Engineer: The target is an esterase, and this chain may be only one domain of it: MYSTETAIRVRYAETDRMGFCYYGNYAQYFEVARVEALRALGISYKMLEDEGILLPVVSFHIDYKSPAYYDDELIIKCDVRELPGVKITFDYKTFRDETLLNEASTTLVFVKSTDNKPMRIPNELLTKFTPYYN
The starting binder is a 91-residue minibinder: GLSFEERLRMFSLAVAFKRLGPELAKKYPSPEFRALLESLAEAAKSIESITEDDVRIAYIAMSHLSPEDSDRVLDATDELEEKFKRELAAQ

Predicted complex (target, then binder):
């Protein structure tokens, strides 16, 4: 399965009164992780936009296990669960060192920007994923 | 707001879900998916009532489907859209 890692440093502005990385920040961290995962395959969001393809998020799930704190280095492991089609699902695991801090997922749908119609991932893009799947 | 063309495409998609709904409800028996099908069946009553919320509901419904069923819904949508365009042009 296609898998990548992204490093994120928790900044002071991202912590709340409790000294924890505010829970809502993870939506942004996971966006960074999935954008970089696609870029590593030669798929940028800019390229998708130029080709008239949108990827709206239709679901986000997270299970918080332990907090992150200011100045933690987080490693976000990002897996593309299965070959994309009309949808693409990213699974995330966030680590500080070897400690699992959370598990999450986002599902996005391929949409043609000219008419907002759901579409399949173009075959040209799909073939970039196929080497990673049996 | 949605343009007329966007409403027509979304209306066609909602009608496709309504036509396939009984079969899809059996294959995907979650209460969540059933609620999506019910919302789309309501959206399928009038092209003029299609909203941005209906667009998002349709995207979520598509995300529940297997690749094969997604193709069936998209094919039905294309056929319905062409049909509705012809009907509107005949007026």
């Amino acid at each position: 399965m296609y898998s990548t890692e992204t490093a994120i440093r928790v900044r002071y502005a991202e912590t709340d009164r409790m000294g924890f990385c505010y829970y809502g920040n993870y939506a942004q961290y996971f966006e960074v992780a999935r954008v970089e995962a696609l870029r590593a395959l030669g798929i940028s969001y800019k390229m998708l936009e130029d080709e008239g393809i949108l990827l709206p998020v239709v679901s986000f799930h997270i299970d918080y296990k332990s907090p992150a704190y200011y100045d933690d280095e987080l490693i976000i492991k990002c897996d593309v669960r299965e070959l994309p089609g009309v949808k693409i699902t990213f699974d995330y695991k966030t680590f500080r060192d070897e400690t699992l801090l959370n598990e999450a997922s986002t599902t996005l749908v391929f949409v043609k920007s000219t008419d907002n119609k759901p579409m399949r991932i173009p075959n040209e893009l799909l073939t970039k994923f196929t080497p990673y799947y049996n | 707001g949605l343009s007329f063309e966007e409403r027509l495409r979304m209306f066609s998609l909602a009608v496709a879900f309504k036509r396939l709904g009984p079969e899809l409800a059996k294959k995907y028996p979650s209460p969540e998916f059933r609620a999506l099908l019910e919302s789309l069946a309501e959206a399928a009553k009038s092209i003029e009532s299609i909203t941005e919320d209906d667009v998002r509901i349709a995207y979520i419904a598509m995300s529940h489907l297997s690749p094969e069923d997604s193709d069936r819904v998209l094919d039905a949508t294309d056929e319905l859209e062409e049909k509705f365009k012809r009907e509107l042009a005949a007026q």
Where on the target does it sit?

Analyst: On a patch built from strands and loops. Val58, Val86, Val111, Pro118 and Met119 offer greasy surface, Lys87, Lys112, Lys117 and Arg120 bring positive charge, and Asp115 brings negative charge. The binder covers it with helices 1, 3 and 4. Arg9 pairs with Asp115, Asp71 with Arg120, and Asp78 with Lys117. Arg56 hydrogen-bonds to the backbone of Val57, while Leu13, Tyr59, Ile60, Met62 and Leu74 supply most of the packing. All of this, poses and binding outcomes alike, is the output of a structure prediction model; nothing here was measured.

Engineer: Start with A58N, on helix 3. What does Ala58 do, and what does asparagine change?

Analyst: The mutation is predicted to be advantageous, so Asn58 joins the working design. The contacts don't say why: neither Ala58 nor Asn58 has a steady contact with the target.

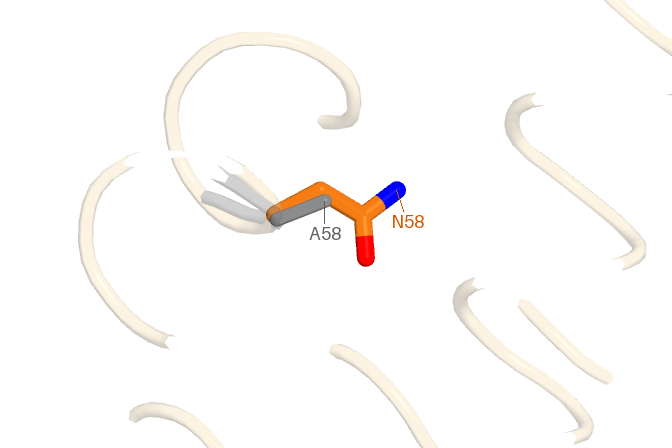
Close-up of A58N, with the old side chain in gray and the new one in orange; no target residue, which would be blue, is close enough to be drawn. Dashes in these pictures mark polar contacts in a single prediction; the text goes by what most predictions agree on, which may be fewer bonds.

Engineer: Next is M10N on helix 1. Met10 packs against the target's Asn116. How does a shorter, polar side chain do there?

Analyst: It is predicted to be tolerated, with no real change, so Met10 stays. Asn10 makes only marginal contact with Asp115 and Asn116, while neighboring Glu6 now packs on Asp115. Met10's packing is probably a minor contribution in this setting.

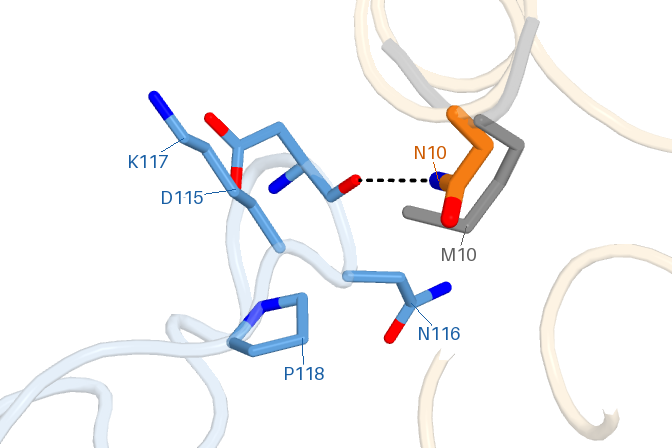
Close-up of M10N with target residues Asp115, Asn116, Lys117 and Pro118.

Engineer: On helix 4, Leu74 packs on Lys117 and Pro118. What about L74F, which swaps it for a larger aromatic?

Analyst: That one is predicted to be strongly damaging, and leucine is kept. The model finds no trustworthy placement for the variant, so its contacts can't be compared with the old ones. A likely reason is size: the phenylalanine ring may be too bulky for the space leucine fills.

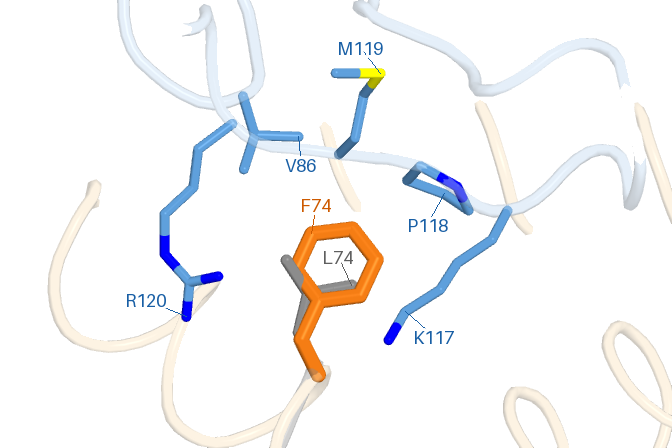
The L74F variant laid onto the earlier design's pose, with target residues Val86, Lys117, Pro118, Met119 and Arg120.

Engineer: Tyr59, on helix 3, packs on Pro56, Val111, Asn116 and Pro118, and its side chain hydrogen-bonds to the backbone of Asn116. What happens with Y59A?

Analyst: The mutation is predicted to be damaging, so the working design keeps Tyr59. Alanine is too small to offer either the broad packing or the hydrogen bond, which probably explains the loss. The variant's own pose is too uncertain to read, and this result alone can't say which contribution matters more.

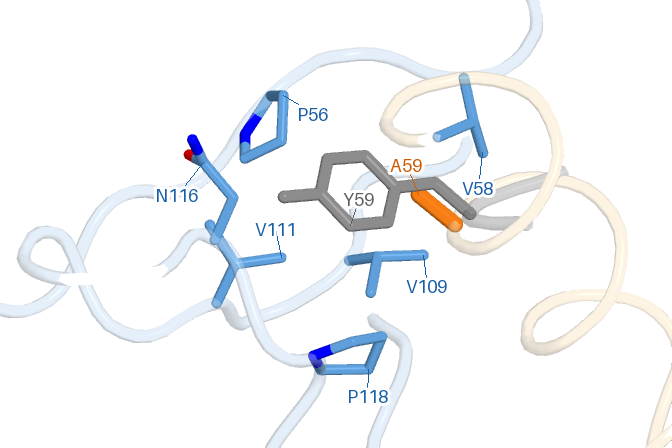
Close-up of Y59A with target residues Pro56, Val58, Val109, Val111, Asn116 and Pro118.

Engineer: Now E6G, on helix 1. Glu6 hydrogen-bonds to Asn116, and glycine has no side chain to do that.

Analyst: It is predicted to be tolerated, about level with the working design, which is left as it was. Gly6 has no steady contact with the target, so the hydrogen bond from Glu6 seems to add little to predicted binding.

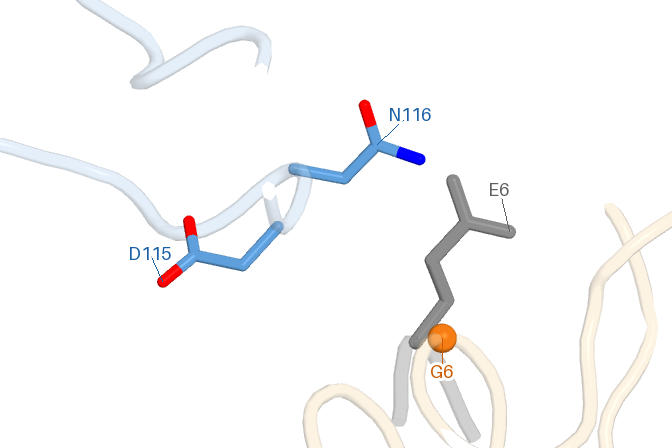
Close-up of E6G with target residues Asp115 and Asn116.

Engineer: Back to position 59 with Y59F. This keeps the aromatic ring and removes only the hydroxyl.

Analyst: This is predicted to be damaging too, and Tyr59 stays. Phenylalanine could still pack, but it can't make the side-chain hydrogen bond to the backbone of Asn116. Set beside Y59A, that suggests the polar group matters and a ring alone is not enough. The pose is again unsettled, so this remains an inference.

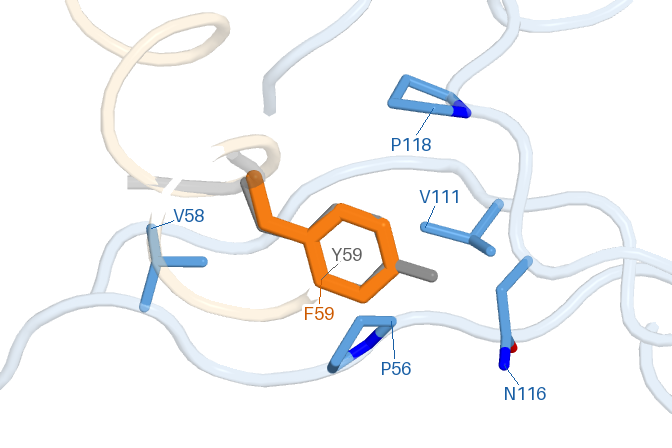
Close-up of Y59F with target residues Pro56, Val58, Val111, Asn116 and Pro118.

Engineer: Met62, also on helix 3, packs on Val86 and Pro118. How does M62F fare?

Analyst: M62F is predicted to be damaging, so methionine remains. No confident placement emerges for the variant. Both side chains are greasy, so polarity is not the issue; the rigid ring probably fits less well between valine and proline than flexible methionine does.

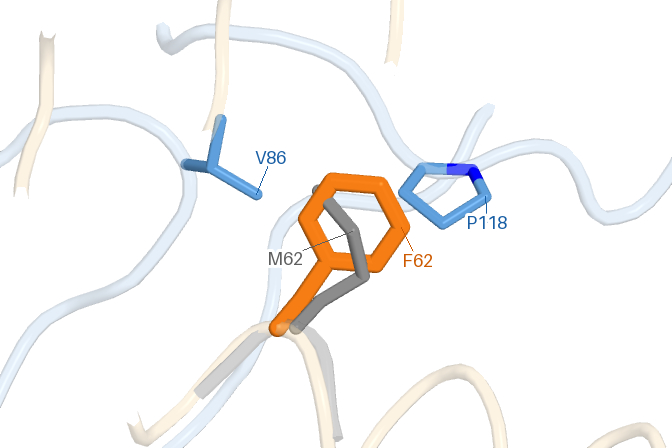
Close-up of M62F with target residues Val86 and Pro118.

Engineer: Ile60 packs on the target's Val58. Does trimming it slightly, with I60V, matter?

Analyst: Hardly: the mutation is predicted to be tolerated, without a gain, and Ile60 is retained. Val60 still packs on Val58. Both are branched, greasy side chains, so the contact probably survives the loss of one carbon.

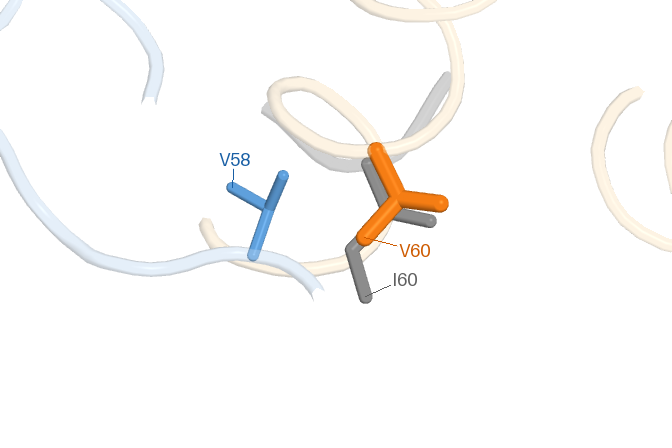
Close-up of I60V with target residue Val58.

Engineer: Then P67N, at the start of helix 4. Pro67 has no steady contact with the target.

Analyst: This mutation is predicted to be advantageous and enters the working design. The side chain of Asn67 hydrogen-bonds to the backbone of Leu83, a link proline's side chain can't form, and that is the likeliest source of the gain. Nearby, the backbone of Leu65 now hydrogen-bonds to Lys87, and Leu74 also packs on Arg120.

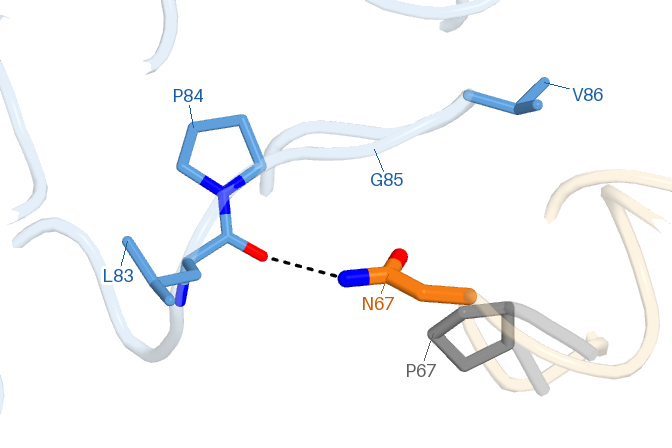
Close-up of P67N with target residues Leu83, Pro84, Gly85 and Val86.

Engineer: Ser63, on helix 3, hydrogen-bonds to Lys87 through its backbone. What does S63G do?

Analyst: It is predicted to be advantageous, and Gly63 is carried forward. The hydrogen bond to Lys87 is still there, as expected when the backbone makes it. That shows why the serine side chain is dispensable, but not why glycine should be better; the contacts leave the gain unexplained.

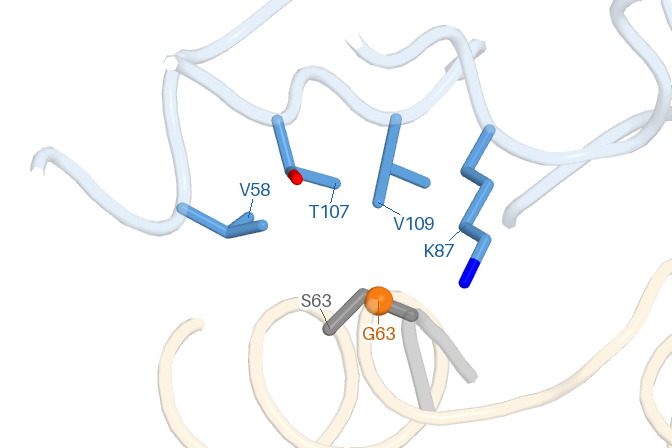
Close-up of S63G with target residues Val58, Lys87, Thr107 and Val109.

Engineer: Position 59 again, this time Y59H. Histidine is a smaller ring, but a polar one.

Analyst: Y59H is predicted to be advantageous, so His59 replaces tyrosine in the working design. Its side chain keeps the hydrogen bond to the backbone of Asn116 and still packs on Val111, Asn116 and Pro118, giving up only Pro56. Keeping a polar group there fits the earlier failure of alanine and phenylalanine. Around it, Met10 and Val55 now pack on Asn116 and Asn67 on Gly85, while Met62 loses its packing on Val86.

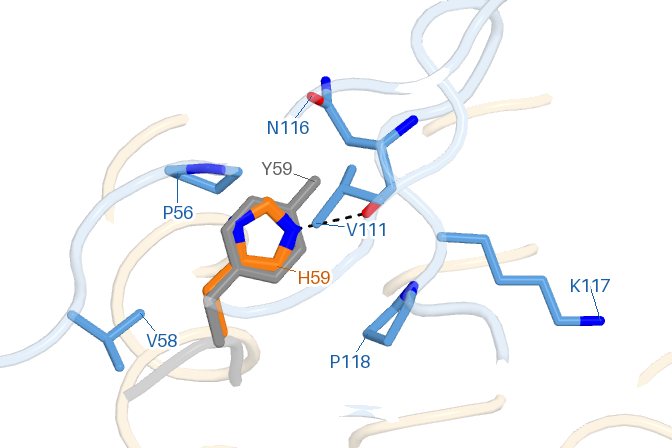
Close-up of Y59H with target residues Pro56, Val58, Val111, Asn116, Lys117 and Pro118.

Engineer: Could the same swap work at Leu74? It now packs on Pro118, Met119 and Arg120, and L74H would put a polar ring there.

Analyst: L74H is predicted to be strongly damaging, and Leu74 stays. His74 gains a side-chain hydrogen bond to the backbone of Pro118 but loses leucine's packing on all three residues. This spot probably needs greasy contact more than polarity. Other contacts slip as well: Met10 leaves Asn116, Asn67 leaves Gly85, and Gly63 loses its backbone hydrogen bond to Lys87, though Met62 packs on Val86 again.

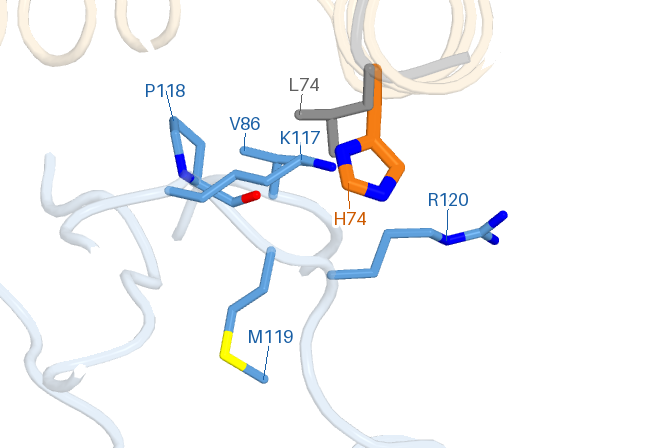
Close-up of L74H with target residues Val86, Lys117, Pro118, Met119 and Arg120.

Engineer: Farther along helix 4, Glu81 forms a salt bridge with Lys117. E81P removes that charge.

Analyst: The mutation is predicted to be tolerated, at about the same level, so Glu81 is kept. Pro81 has no steady contact with the target. The salt bridge therefore looks dispensable, perhaps because Asp78 can also pair with Lys117.

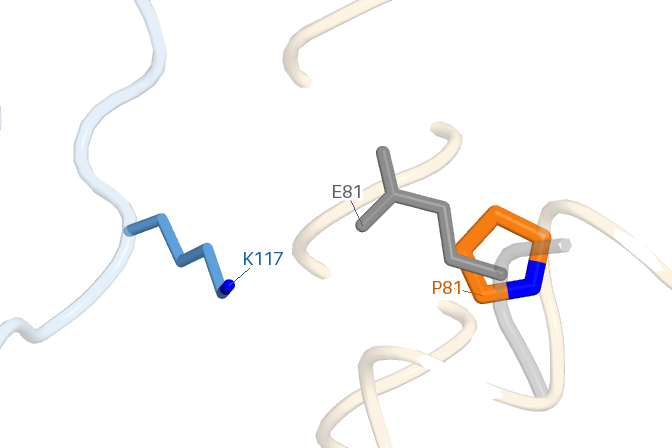
Close-up of E81P with target residue Lys117.

Engineer: Thr77 has only slight contact with Lys117. Does the longer, polar side chain of T77Q help?

Analyst: It makes no real difference: T77Q is predicted to be tolerated, and Thr77 stays. Gln77 does pack on Lys117 and hydrogen-bond to it, but Glu81 loses its salt bridge to that same lysine, and Met10 loses its packing on Asn116. The new contacts are probably offset by the lost ones.

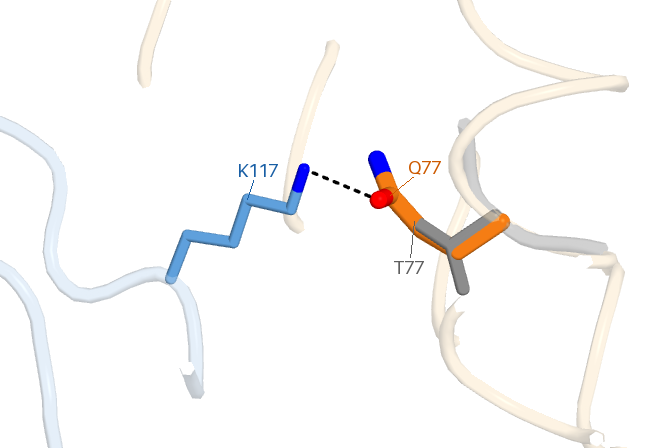
Close-up of T77Q with target residue Lys117.

Engineer: Another polar option at position 74 is L74N, which is smaller than histidine and has no ring.

Analyst: It is predicted to be damaging, though less severely than L74H, and leucine remains. Asn74 also hydrogen-bonds to the backbone of Pro118 and also gives up the packing on Pro118, Met119 and Arg120. That agrees with the histidine result: one hydrogen bond doesn't seem to repay the lost greasy contact. The salt bridge from Glu81 disappears too, but E81P suggests that this costs little.

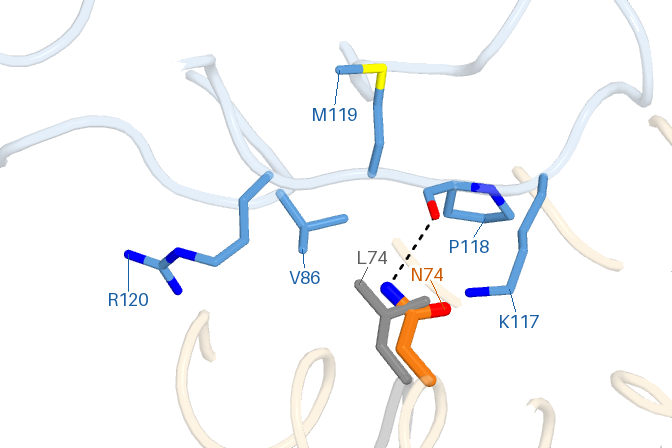
Close-up of L74N with target residues Val86, Lys117, Pro118, Met119 and Arg120.

Engineer: Ser70, on helix 4, packs on Val86. What does S70R do, with a long, charged side chain in place of a small one?

Analyst: S70R is predicted to be strongly damaging, so serine is kept. The variant has no reliable pose, which leaves its contacts unknown. Arginine is probably too large, and too highly charged, for a place where a small side chain sits against valine.

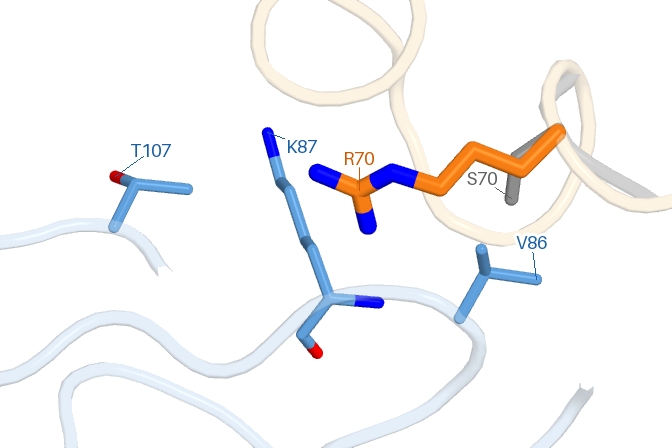
The S70R variant laid onto the earlier design's pose, with target residues Val86, Lys87 and Thr107.

Engineer: Now a double variant, I60V/L65I. Ile60 packs on Val58, and Leu65, in the loop before helix 4, hydrogen-bonds to Lys87 through its backbone.

Analyst: The pair is predicted to be tolerated, with no clear change, and neither mutation is carried forward. Val60 still packs on Val58, and Ile65 keeps the backbone hydrogen bond. Both swaps exchange one greasy side chain for a similar one, which probably explains the flat result.

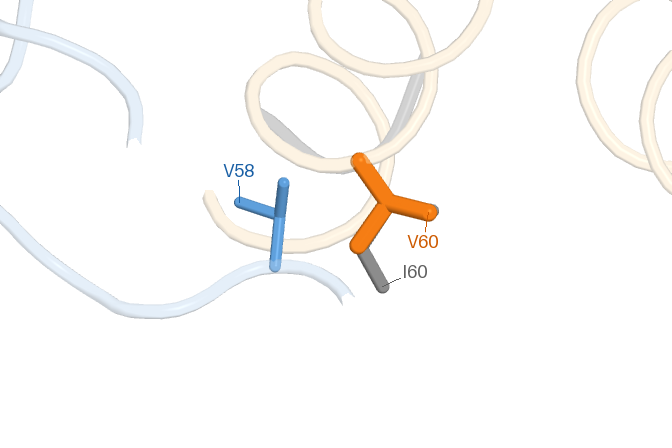
Close-up of I60V with target residue Val58.

Engineer: Another pair: M10N/H59Q. Met10 and His59 both pack on Asn116, and His59 also holds its backbone. What do asparagine and glutamine do together?

Analyst: Together they are predicted to be advantageous, and both enter the working design. The side chain of Asn10 hydrogen-bonds to the backbone of Asp115. Gln59 keeps the hydrogen bond to the backbone of Asn116 and the packing on Val111 and Pro118, but no longer packs on Asn116 itself. There are costs: Arg9 leaves Lys117 and sits near Lys112, a like charge, and Asn67 loses some contact around Gly85 and Val86. The new hydrogen bond may help, but M10N alone was merely tolerated when Tyr59 was present, and H59Q was never tried alone, so the gain can't be assigned to either.

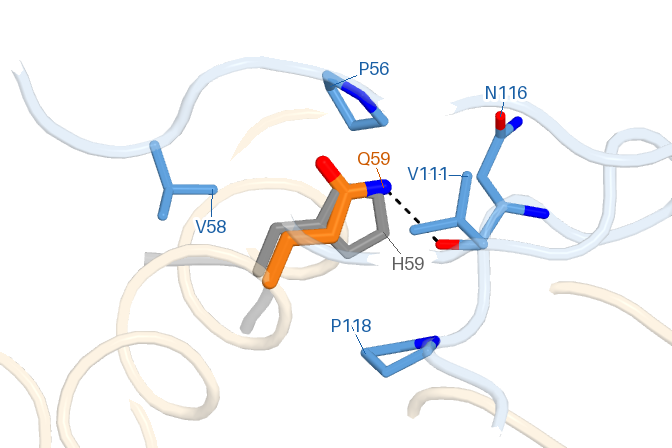
Close-up of H59Q with target residues Pro56, Val58, Val111, Asn116 and Pro118.

Engineer: So which design is best overall, and how far has it come?

Analyst: The M10N/H59Q variant is the best. Relative to the start it carries M10N, A58N, Y59Q, S63G and P67N, and it is predicted to be far better, with a confident interface. Whether it binds in reality is unknown.
The final sequence is: GLSFEERLRNFSLAVAFKRLGPELAKKYPSPEFRALLESLAEAAKSIESITEDDVRINQIAMGHLSNEDSDRVLDATDELEEKFKRELAAQ

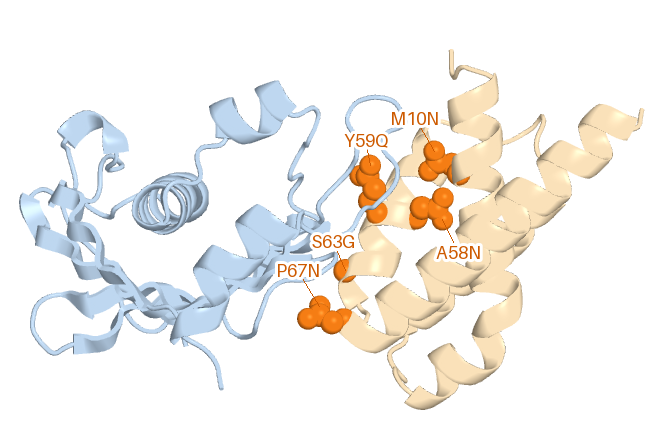
The whole final complex, with the target in pale blue, the binder in pale orange, and the side chains that differ from the start as orange spheres.

Engineer: What does this target want from a binder?

Analyst: The predictions favor a greasy core with polar contacts placed around it. At position 74, leucine against Pro118, Met119 and Arg120 beats phenylalanine, histidine and asparagine. At 62, methionine is preferred to phenylalanine near Val86 and Pro118. At 60, isoleucine and valine serve equally well against Val58.

Position 59 wants a side chain that packs on Val111 and Pro118 and also hydrogen-bonds to the backbone of Asn116. Histidine does better than tyrosine, and glutamine also works, though it was tested only alongside M10N. Alanine and phenylalanine are both disfavored.

At the edge of the patch, asparagine at 67 reaches the backbone of Leu83, and glycine at 63 leaves the backbone bond to Lys87 intact. Asparagine at 10 is promising only in combination, and the benefit of asparagine at 58 has no visible cause.

Acidic side chains suit Lys117 and Arg120, as with Asp78 and Asp71, and Arg9 suits Asp115, though none of these three was mutated. Not every polar contact counts: losing Glu6 or Glu81 is predicted to cost little, and strengthening position 77 to gain little.

What to avoid is bulk at 62, 70 and 74, charge at 70, and giving up greasy packing at 74 for a single hydrogen bond.